The target is a DUF1971 domain-containing protein from Qipengyuania mesophila, possibly just one domain of it: MNAARLETYRTIGPFDERTLPQGLLKEHRLKAGCWGRLDMIAGEVLLVWDDGNGAPVRLGEGDIAVIPPARPHHLEPQCAFSLSIAFQHQF

The starting binder was an antibody Fv: VH: QVQLVESGGGVVQPGRSLRLSCAASGFTFRSYDMHWVRQAPGKGLEWVAVMWDNDYVTDYVDSVKGRFTISRDNSKNTLYLQMNRLRAEDTAVYYCARDGDDDLEYLFNNYDYGLDVWGQGTTVTVSS VL: DIQMTQSPSSLSASVGDRVTITCRASQGIYKELGWYQQKPGKAPKRLIYAASNLQSGVPSRFSGSGSGTEFTLTISSVQPEDFVTYYCLQYYSLPYTFGGGTKVEIK

Predicted structure:
Amino acid sequence: MNAARLETYRTIGPFDERTLPQGLLKEHRLKAGCWGRLDMIAGEVLLVWDDGNGAPVRLGEGDIAVIPPARPHHLEPQCAFSLSIAFQHQF
Amino acid sequence: QVQLVESGGGVVQPGRSLRLSCAASGFTFRSYDMHWVRQAPGKGLEWVAVMWDNDYVTDYVDSVKGRFTISRDNSKNTLYLQMNRLRAEDTAVYYCARDGDDDLEYLFNNYDYGLDVWGQGTTVTVSS
Amino acid sequence: DIQMTQSPSSLSASVGDRVTITCRASQGIYKELGWYQQKPGKAPKRLIYAASNLQSGVPSRFSGSGSGTEFTLTISSVQPEDFVTYYCLQYYSLPYTFGGGTKVEIK
Repeated sequence: MNAARLETYRTIGPFDERTLPQGLLKEHRLKAGCWGRLDMIAGEVLLVWDDGNGAPVRLGEGDIAVIPPARPHHLEPQCAFSLSIAFQHQF
Repeated sequence: QVQLVESGGGVVQPGRSLRLSCAASGFTFRSYDMHWVRQAPGKGLEWVAVMWDNDYVTDYVDSVKGRFTISRDNSKNTLYLQMNRLRAEDTAVYYCARDGDDDLEYLFNNYDYGLDVWGQGTTVTVSS
Repeated sequence: DIQMTQSPSSLSASVGDRVTITCRASQGIYKELGWYQQKPGKAPKRLIYAASNLQSGVPSRFSGSGSGTEFTLTISSVQPEDFVTYYCLQYYSLPYTFGGGTKVEIK
């Protein structure tokens, strides 16, 4: 993987347990050329990889996760939470 | 019903320009990534370009970079391909195509499943 | 760029035969592969998305399988209208790339 530079083109949220799009709780993936940046504002969620590779990632207040294109995953909320999502592309 | 209709093809000499249009109807055009795909006579399919739903991100097959520009006008539900410095090898039927799946539209179209809707194509012939 | 190697480039079959077409990706693409049918003079039509999901309205004799680098399209019992050309498409990464195509001909 080269040292690619990523630029945010869209930010959505913040979301809580009432407003989080339900599709994010089921196995899904990002389109070609799109990275996701998940910024945890409060509470805790689990980022689960659905490709059988890698342990779930526990994300609490202030944590950041970067999700690569096409990798199947989903979120599992652990408690009341708040998070934002940025979609990024390689320029 | 979902429909894409291309226009603007024709016969031109090498080095000239053409602008293709693709009129979309029956879906929320601005929410979908849009592509151009071409097929030379008797040949296979070749992906040409994409424009994401944000009017910002584009990409092209190497053979057309610097010569072709994809664009869209969401107020007119229309996708465009500006083709400059045309070459004989650009001779093809040009299709516009929609990327995605209706099931995931509300997630801001960041989950594409490939080219689900195609137009019938417009023919570009580049010859002396 | 991801290279898609589609085989065979052509094949002959009789009505009722089972037909299998394969695509191999030059690197892993998970299940980000579609199968398309193209009749002469017409635009391609999607048959399969995500390697194995049958597009609504496509006859159940069509099926897809595979993940990673190896993918197959199967027609369980070829019908007269199926003697046309088929393409795979990877949409895992840009640029999108098609296989070279398979022309299915009547024997």

Numbering runs sequentially along each chain. Binder residues are marked VH or VL, and unmarked residues belong to the target. All structures and binding effects here were computed, not measured.

The site centred on the target loop from Arg29 to Cys34, where Arg29 paired with VL Glu32 and Lys31 with VH Asp33. The VH loops also reached strand residues Tyr9, Arg10, Ile12, Phe87 and His89, as well as Pro21 and Gly23. VL covered the target's Asp51 and its Ala70 to Pro72 loop.

## Trial 1: VH 113, VL 94

VH Tyr113 to Ala with VL Leu94 to Met ranked lower than the start. VH Tyr113 had rested against Arg29, while VL Leu94 had only grazed Ala32. The variant could not be placed reliably, so lost aromatic packing is only a possible cause.

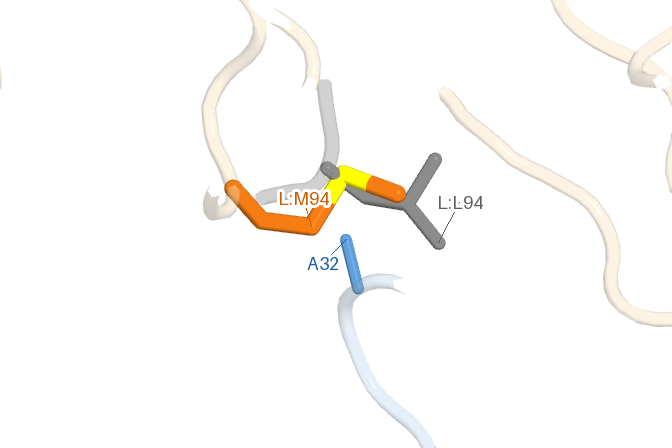
VL Leu94 to Met near Ala32, with the old side chain gray, the new one orange and the target blue. Each close-up shows one of several predicted models, with close polar atoms joined by dashes; the text follows the consensus of the predictions, so the two can differ.

## Trial 2: VH 57 and 112

The calculation disfavored VH Val57 to Gly plus VH Asp112 to Arg. The valine had contacted His89, and the aspartate had lain against Lys31, its backbone hydrogen-bonded to Arg29. No dependable pose emerged, but arginine may have been repelled by those basic residues.

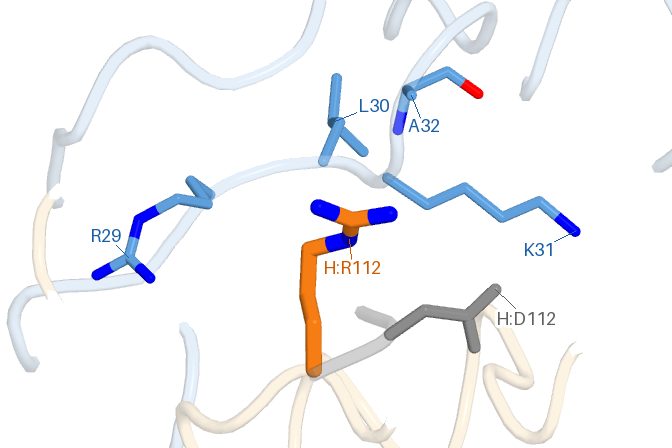
VH Asp112 to Arg beside Arg29, Leu30, Lys31 and Ala32.

## Trial 3: VL 30 and 93

VL Tyr30 to His with VL Ser93 to Leu was predicted to weaken binding. The tyrosine had hydrogen-bonded to Asp51 and covered Ala70, Arg71 and Pro72, whereas the serine hardly reached Ala32. Histidine may have covered that patch less well, though its placement was uncertain.

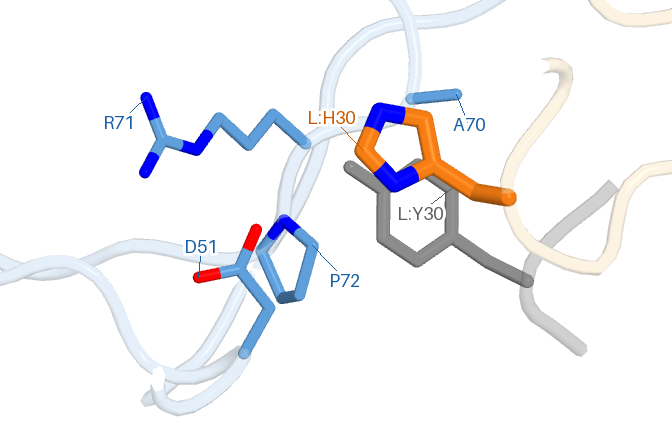
VL Tyr30 to His with Asp51, Ala70, Arg71 and Pro72.

## Trial 4: VL 30 and 93 revisited

VL Tyr30 to Phe with VL Ser93 to Asn also ranked lower. Phenylalanine lacks tyrosine's hydroxyl, which hints that the Asp51 hydrogen bond mattered. An unresolved pose and the second substitution left that unproven.

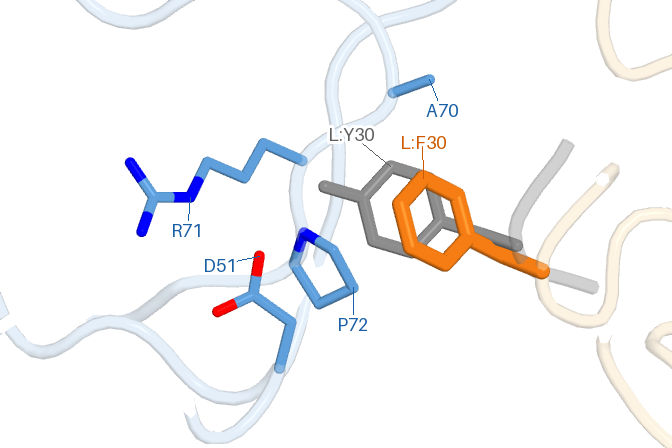
VL Tyr30 to Phe with Asp51, Ala70, Arg71 and Pro72.

## Trial 5: VH 57 and 106

VH Val57 to Tyr with VH Tyr106 to Gln ranked higher and became the current lead. VH Tyr57 kept the His89 contact, perhaps helped by its broader surface. VH Gln106 gave up a hydrogen bond to the Gly23 backbone and only skimmed that region, while VL Leu94 settled against Ala32. These contacts did not clearly explain the gain.

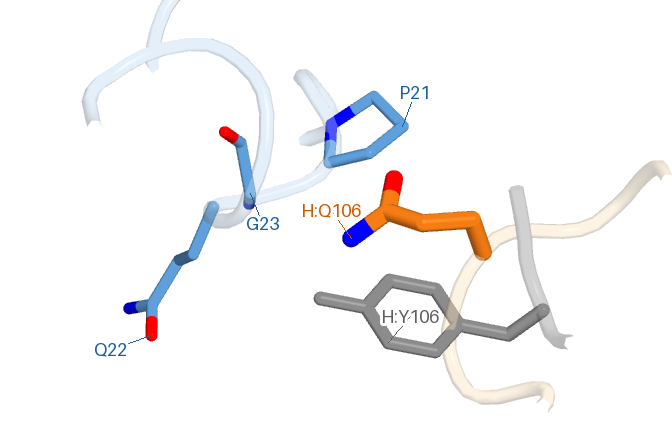
VH Tyr106 to Gln near Pro21, Gln22 and Gly23.

## Trial 6: VH 108, VL 94

VH Phe108 to Trp with VL Leu94 to Phe was predicted to strengthen binding greatly, and both were carried forward. VH Phe108 had lain on Arg10 and Ile12; the tryptophan instead met Pro21, Gly23, Leu24 and His28. VL Phe94 extended its position's reach from Ala32 to Gly33.

The VH Leu107 backbone gained a hydrogen bond to Arg10, although VH Tyr111 lost packing with His28 and VL Glu32 with Arg29. Large rings plausibly suited both mostly nonpolar patches, but their contributions could not be separated.

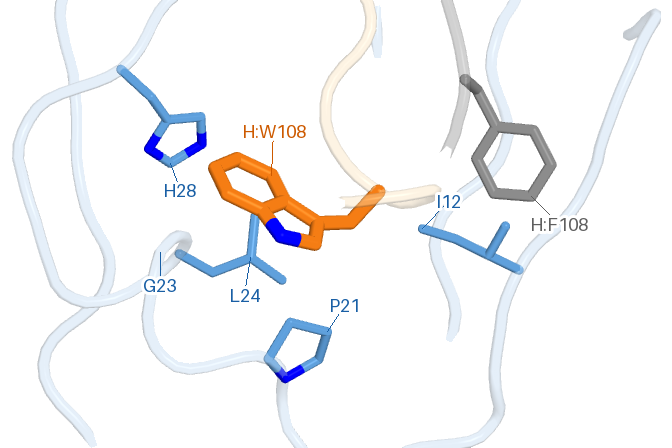
VH Phe108 to Trp among Ile12, Pro21, Gly23, Leu24 and His28, with the old binder laid onto the new pose.

## Trial 7: VH 54 and 107

VH Asn54 to Asp with VH Leu107 to Tyr was favored, and both joined the current lead. Where asparagine had brushed Tyr9, aspartate packed against it and formed a salt bridge with Arg10. VH Tyr107 kept the backbone bond to Arg10 and added contact with Ile12 and Phe15. Charge pairing and hydrophobic burial may both have helped.

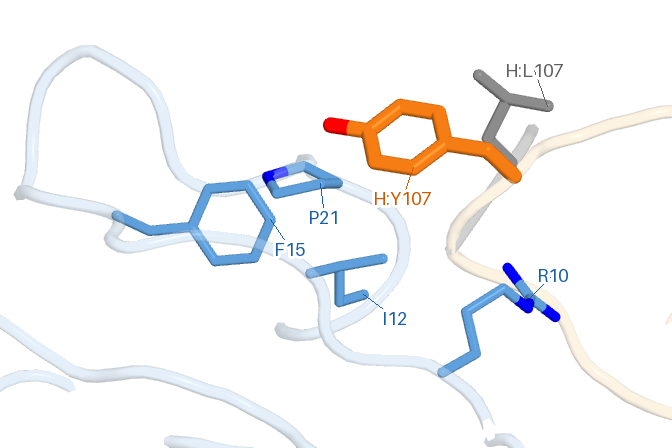
VH Leu107 to Tyr beside Arg10, Ile12, Phe15 and Pro21.

## Trial 8: VH 107 and 108

VH Tyr107 to Leu with VH Trp108 to Thr ranked far below the current lead. Neither replacement held a stable target contact, and VH Asn110 stopped packing against Lys31. The smaller side chains probably could not span the hydrophobic surface formed by Ile12, Phe15, Pro21 and Leu24.

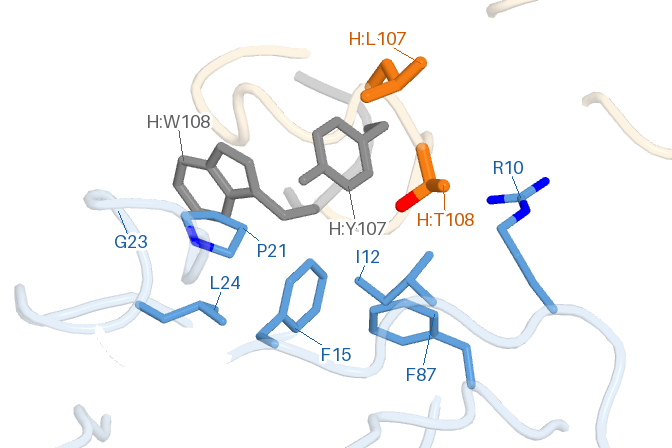
VH Tyr107 to Leu and VH Trp108 to Thr near Arg10, Ile12, Phe15, Pro21 and Leu24.

## Trial 9: VH 33, VL 96

VH Asp33 to Glu with VL Tyr96 to Leu was strongly disfavored. Glutamate preserved the Lys31 salt bridge, while leucine lost a faint contact with Ala32. Elsewhere, VH Asp54 lost its bridge to Arg10, and VH Tyr107 left Ile12 and Phe15. Either substitution might have disturbed the neighbouring loops.

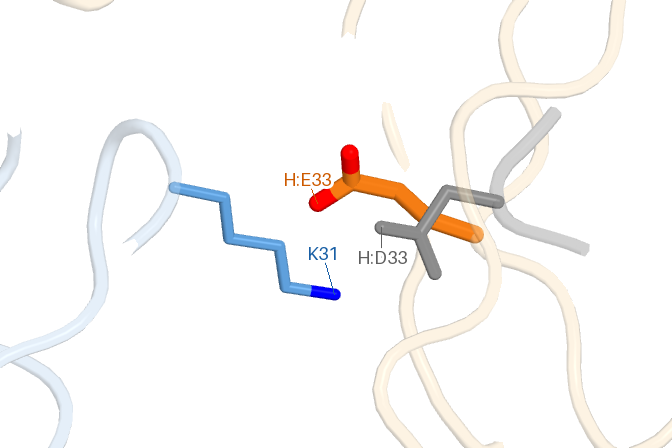
VH Asp33 to Glu beside Lys31.

## Trial 10: VH 111, VL 92

VH Tyr111 to Phe with VL Tyr92 to Phe ranked lower. The VH ring still lay on Arg29 and Leu30, the VL ring stayed on Ala70, and VH Asn110 gained a hydrogen bond to Arg10. The contacts did not reveal why removing the hydroxyls was costly.

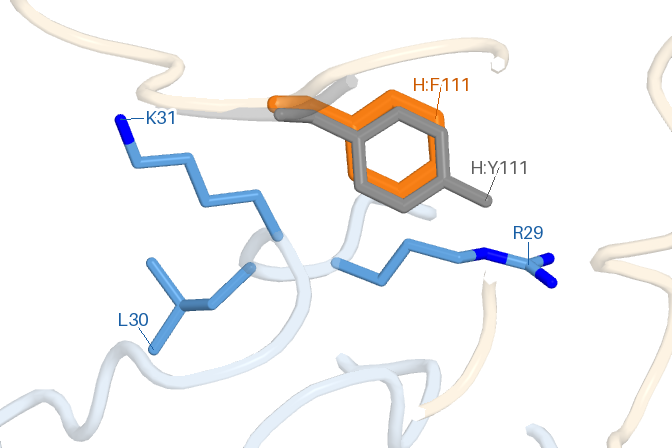
VH Tyr111 to Phe with Arg29, Leu30 and Lys31.

## Trial 11: VL 31 and 93

VL Lys31 to Tyr with VL Ser93 to Ala left predicted binding about unchanged, and neither was kept. Tyrosine packed against Arg29, which lysine had scarcely reached, and VH Tyr111 gained a hydrogen bond there. Alanine, like serine, just grazed Ala32. Extra contacts brought no evident benefit.

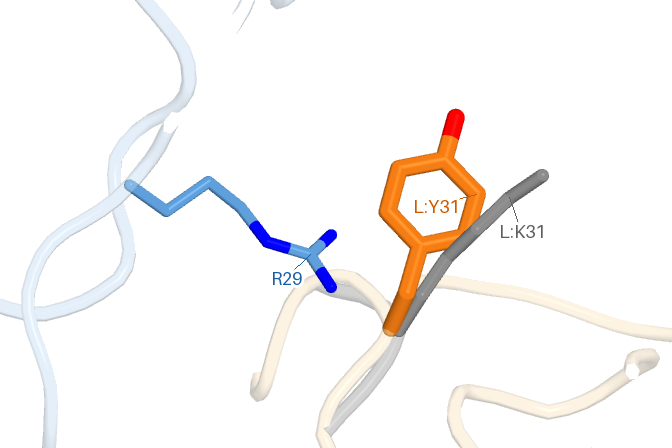
VL Lys31 to Tyr beside Arg29.

## Trial 12: VH 54, VL 30

VH Asp54 to Gly with VL Tyr30 to Asn was predicted to weaken binding sharply. Glycine lost Tyr9 and Arg10, and asparagine replaced tyrosine's broad contacts with a hydrogen bond to the Ala70 backbone. VH Asp55 also left Tyr9 and His89, and VH Tyr107 left Phe15. New contacts, including a bridge from VH Asp53 to Arg10, apparently could not compensate.

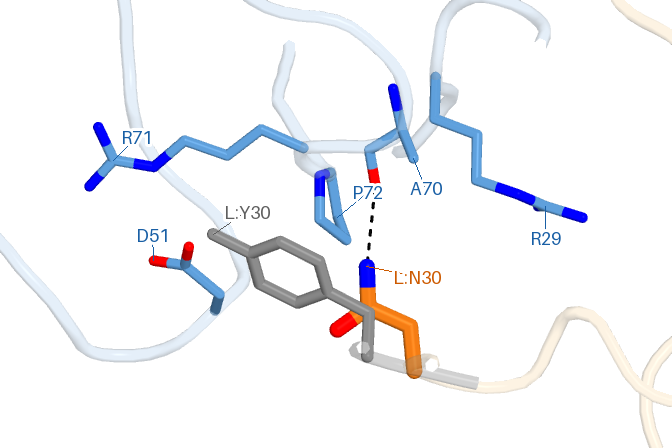
VL Tyr30 to Asn with Arg29, Asp51, Ala70, Arg71 and Pro72.

## Trial 13: VH 33 and 112

VH Asp33 to Arg with VH Asp112 to Lys ranked far lower. Arginine touched Lys31 and hydrogen-bonded to the Ala32 backbone, but the salt bridge vanished, and VH Lys112 made no lasting contact. The pose shifted, breaking hydrogen bonds to Tyr9 and Arg10. Repulsion from Lys31 was a likely cause.

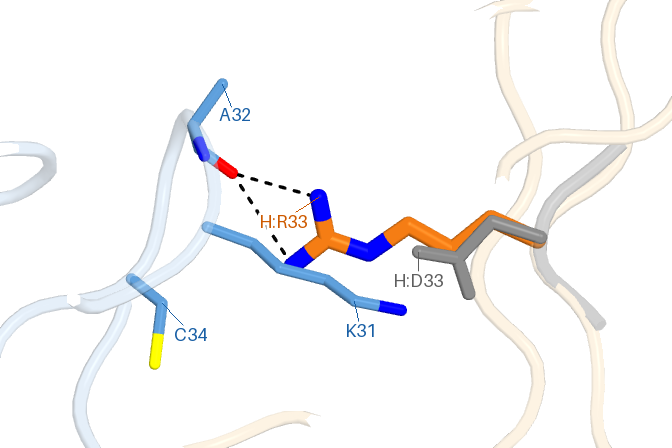
VH Asp33 to Arg near Lys31, Ala32 and Cys34.

## Trial 14: VH 110, VL 31

VH Asn110 to Phe with VL Lys31 to Trp was heavily disfavored. Phenylalanine retained the Phe87 contact and backbone bond to Lys31 and reached Arg10, but lost the Tyr9 hydrogen bond. The new tryptophan met Glu27 and Pro72. VH Tyr107, VH Trp108 and VH Tyr111 all shed contacts, suggesting that added bulk displaced their loop.

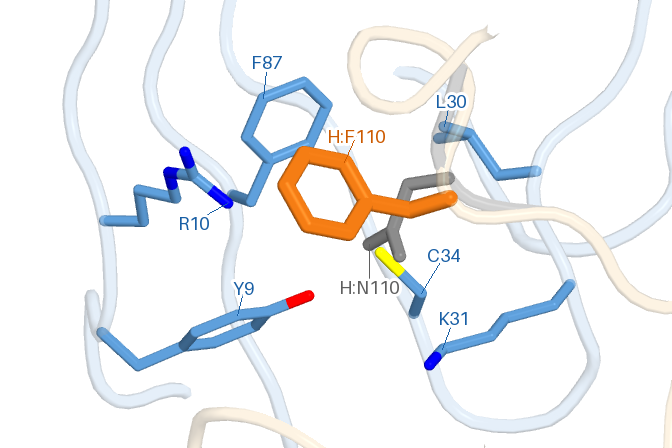
VH Asn110 to Phe among Tyr9, Arg10, Lys31 and Phe87.

## Trial 15: VH 33 and VL 96 revisited

VH Asp33 to Glu with VL Tyr96 to Pro ranked much lower. Without a trustworthy pose, the fate of the Lys31 bridge was unknown. Both glutamate variants also removed VL Tyr96, which hardly met the target but may have supported the binding loops.

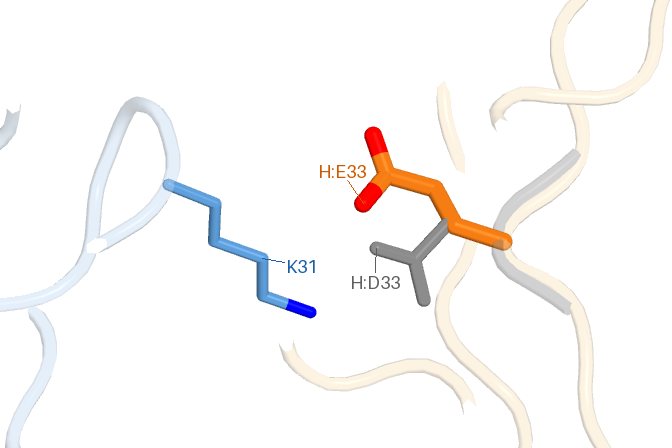
VH Asp33 to Glu beside Lys31, with the variant laid onto the earlier design's pose.

## Trial 16: VH 52 and 55

VH Trp52 to Val with VH Asp55 to Met was predicted to weaken binding greatly. The tryptophan had spanned Tyr9, Lys31, Gly33, Cys34 and His89, and the aspartate had touched Tyr9 and hydrogen-bonded to His89. The new pose was uncertain, but valine seemed too small to replace that ring.

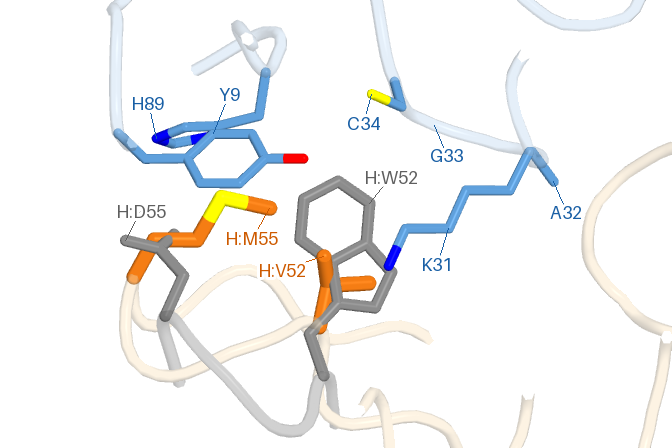
VH Trp52 to Val and VH Asp55 to Met near Tyr9, Lys31, Gly33, Cys34 and His89.

## What the predictions favor

The best design came from trial 7 and ranked far above the start. It carried VH Asn54 to Asp, VH Val57 to Tyr, VH Tyr106 to Gln, VH Leu107 to Tyr, VH Phe108 to Trp and VL Leu94 to Phe.

Its sequence was: VH: QVQLVESGGGVVQPGRSLRLSCAASGFTFRSYDMHWVRQAPGKGLEWVAVMWDDDYYTDYVDSVKGRFTISRDNSKNTLYLQMNRLRAEDTAVYYCARDGDDDLEQYWNNYDYGLDVWGQGTTVTVSS VL: DIQMTQSPSSLSASVGDRVTITCRASQGIYKELGWYQQKPGKAPKRLIYAASNLQSGVPSRFSGSGSGTEFTLTISSVQPEDFVTYYCLQYYSFPYTFGGGTKVEIK

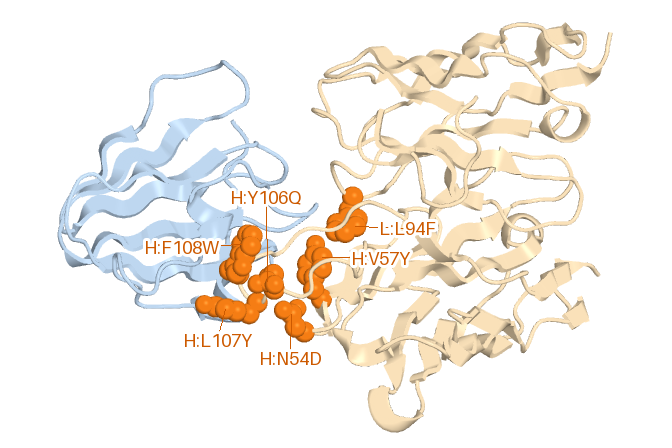
The final complex, with the target pale blue, the binder pale orange and side chains that differ from the start as orange spheres.

Substitutions came in pairs, so individual preferences remain inferences. The predictions favor large aromatics on the target's nonpolar patches: VH Tyr107 on Ile12 and Phe15, VH Trp108 on Pro21 and Leu24, and VL Phe94 on Ala32 and Gly33. They also favor keeping VH Trp52 across Tyr9 and the central loop, VH Tyr57 on His89, and VL Tyr30 at Asp51.

Among polar residues, they favor VH Asp33 and VH Asp112 by Lys31, VH Asp54 by Arg10, VH Asp55 by His89, and a compact VH Asn110 bonding to Tyr9. They disfavor positive charge near the target's Lys31, shrinking the interface aromatics, bulk at VH 110, and removing the hydroxyls of VH Tyr111 and VL Tyr92 together. Lengthening VH Asp33 while replacing VL Tyr96 is likewise disfavored.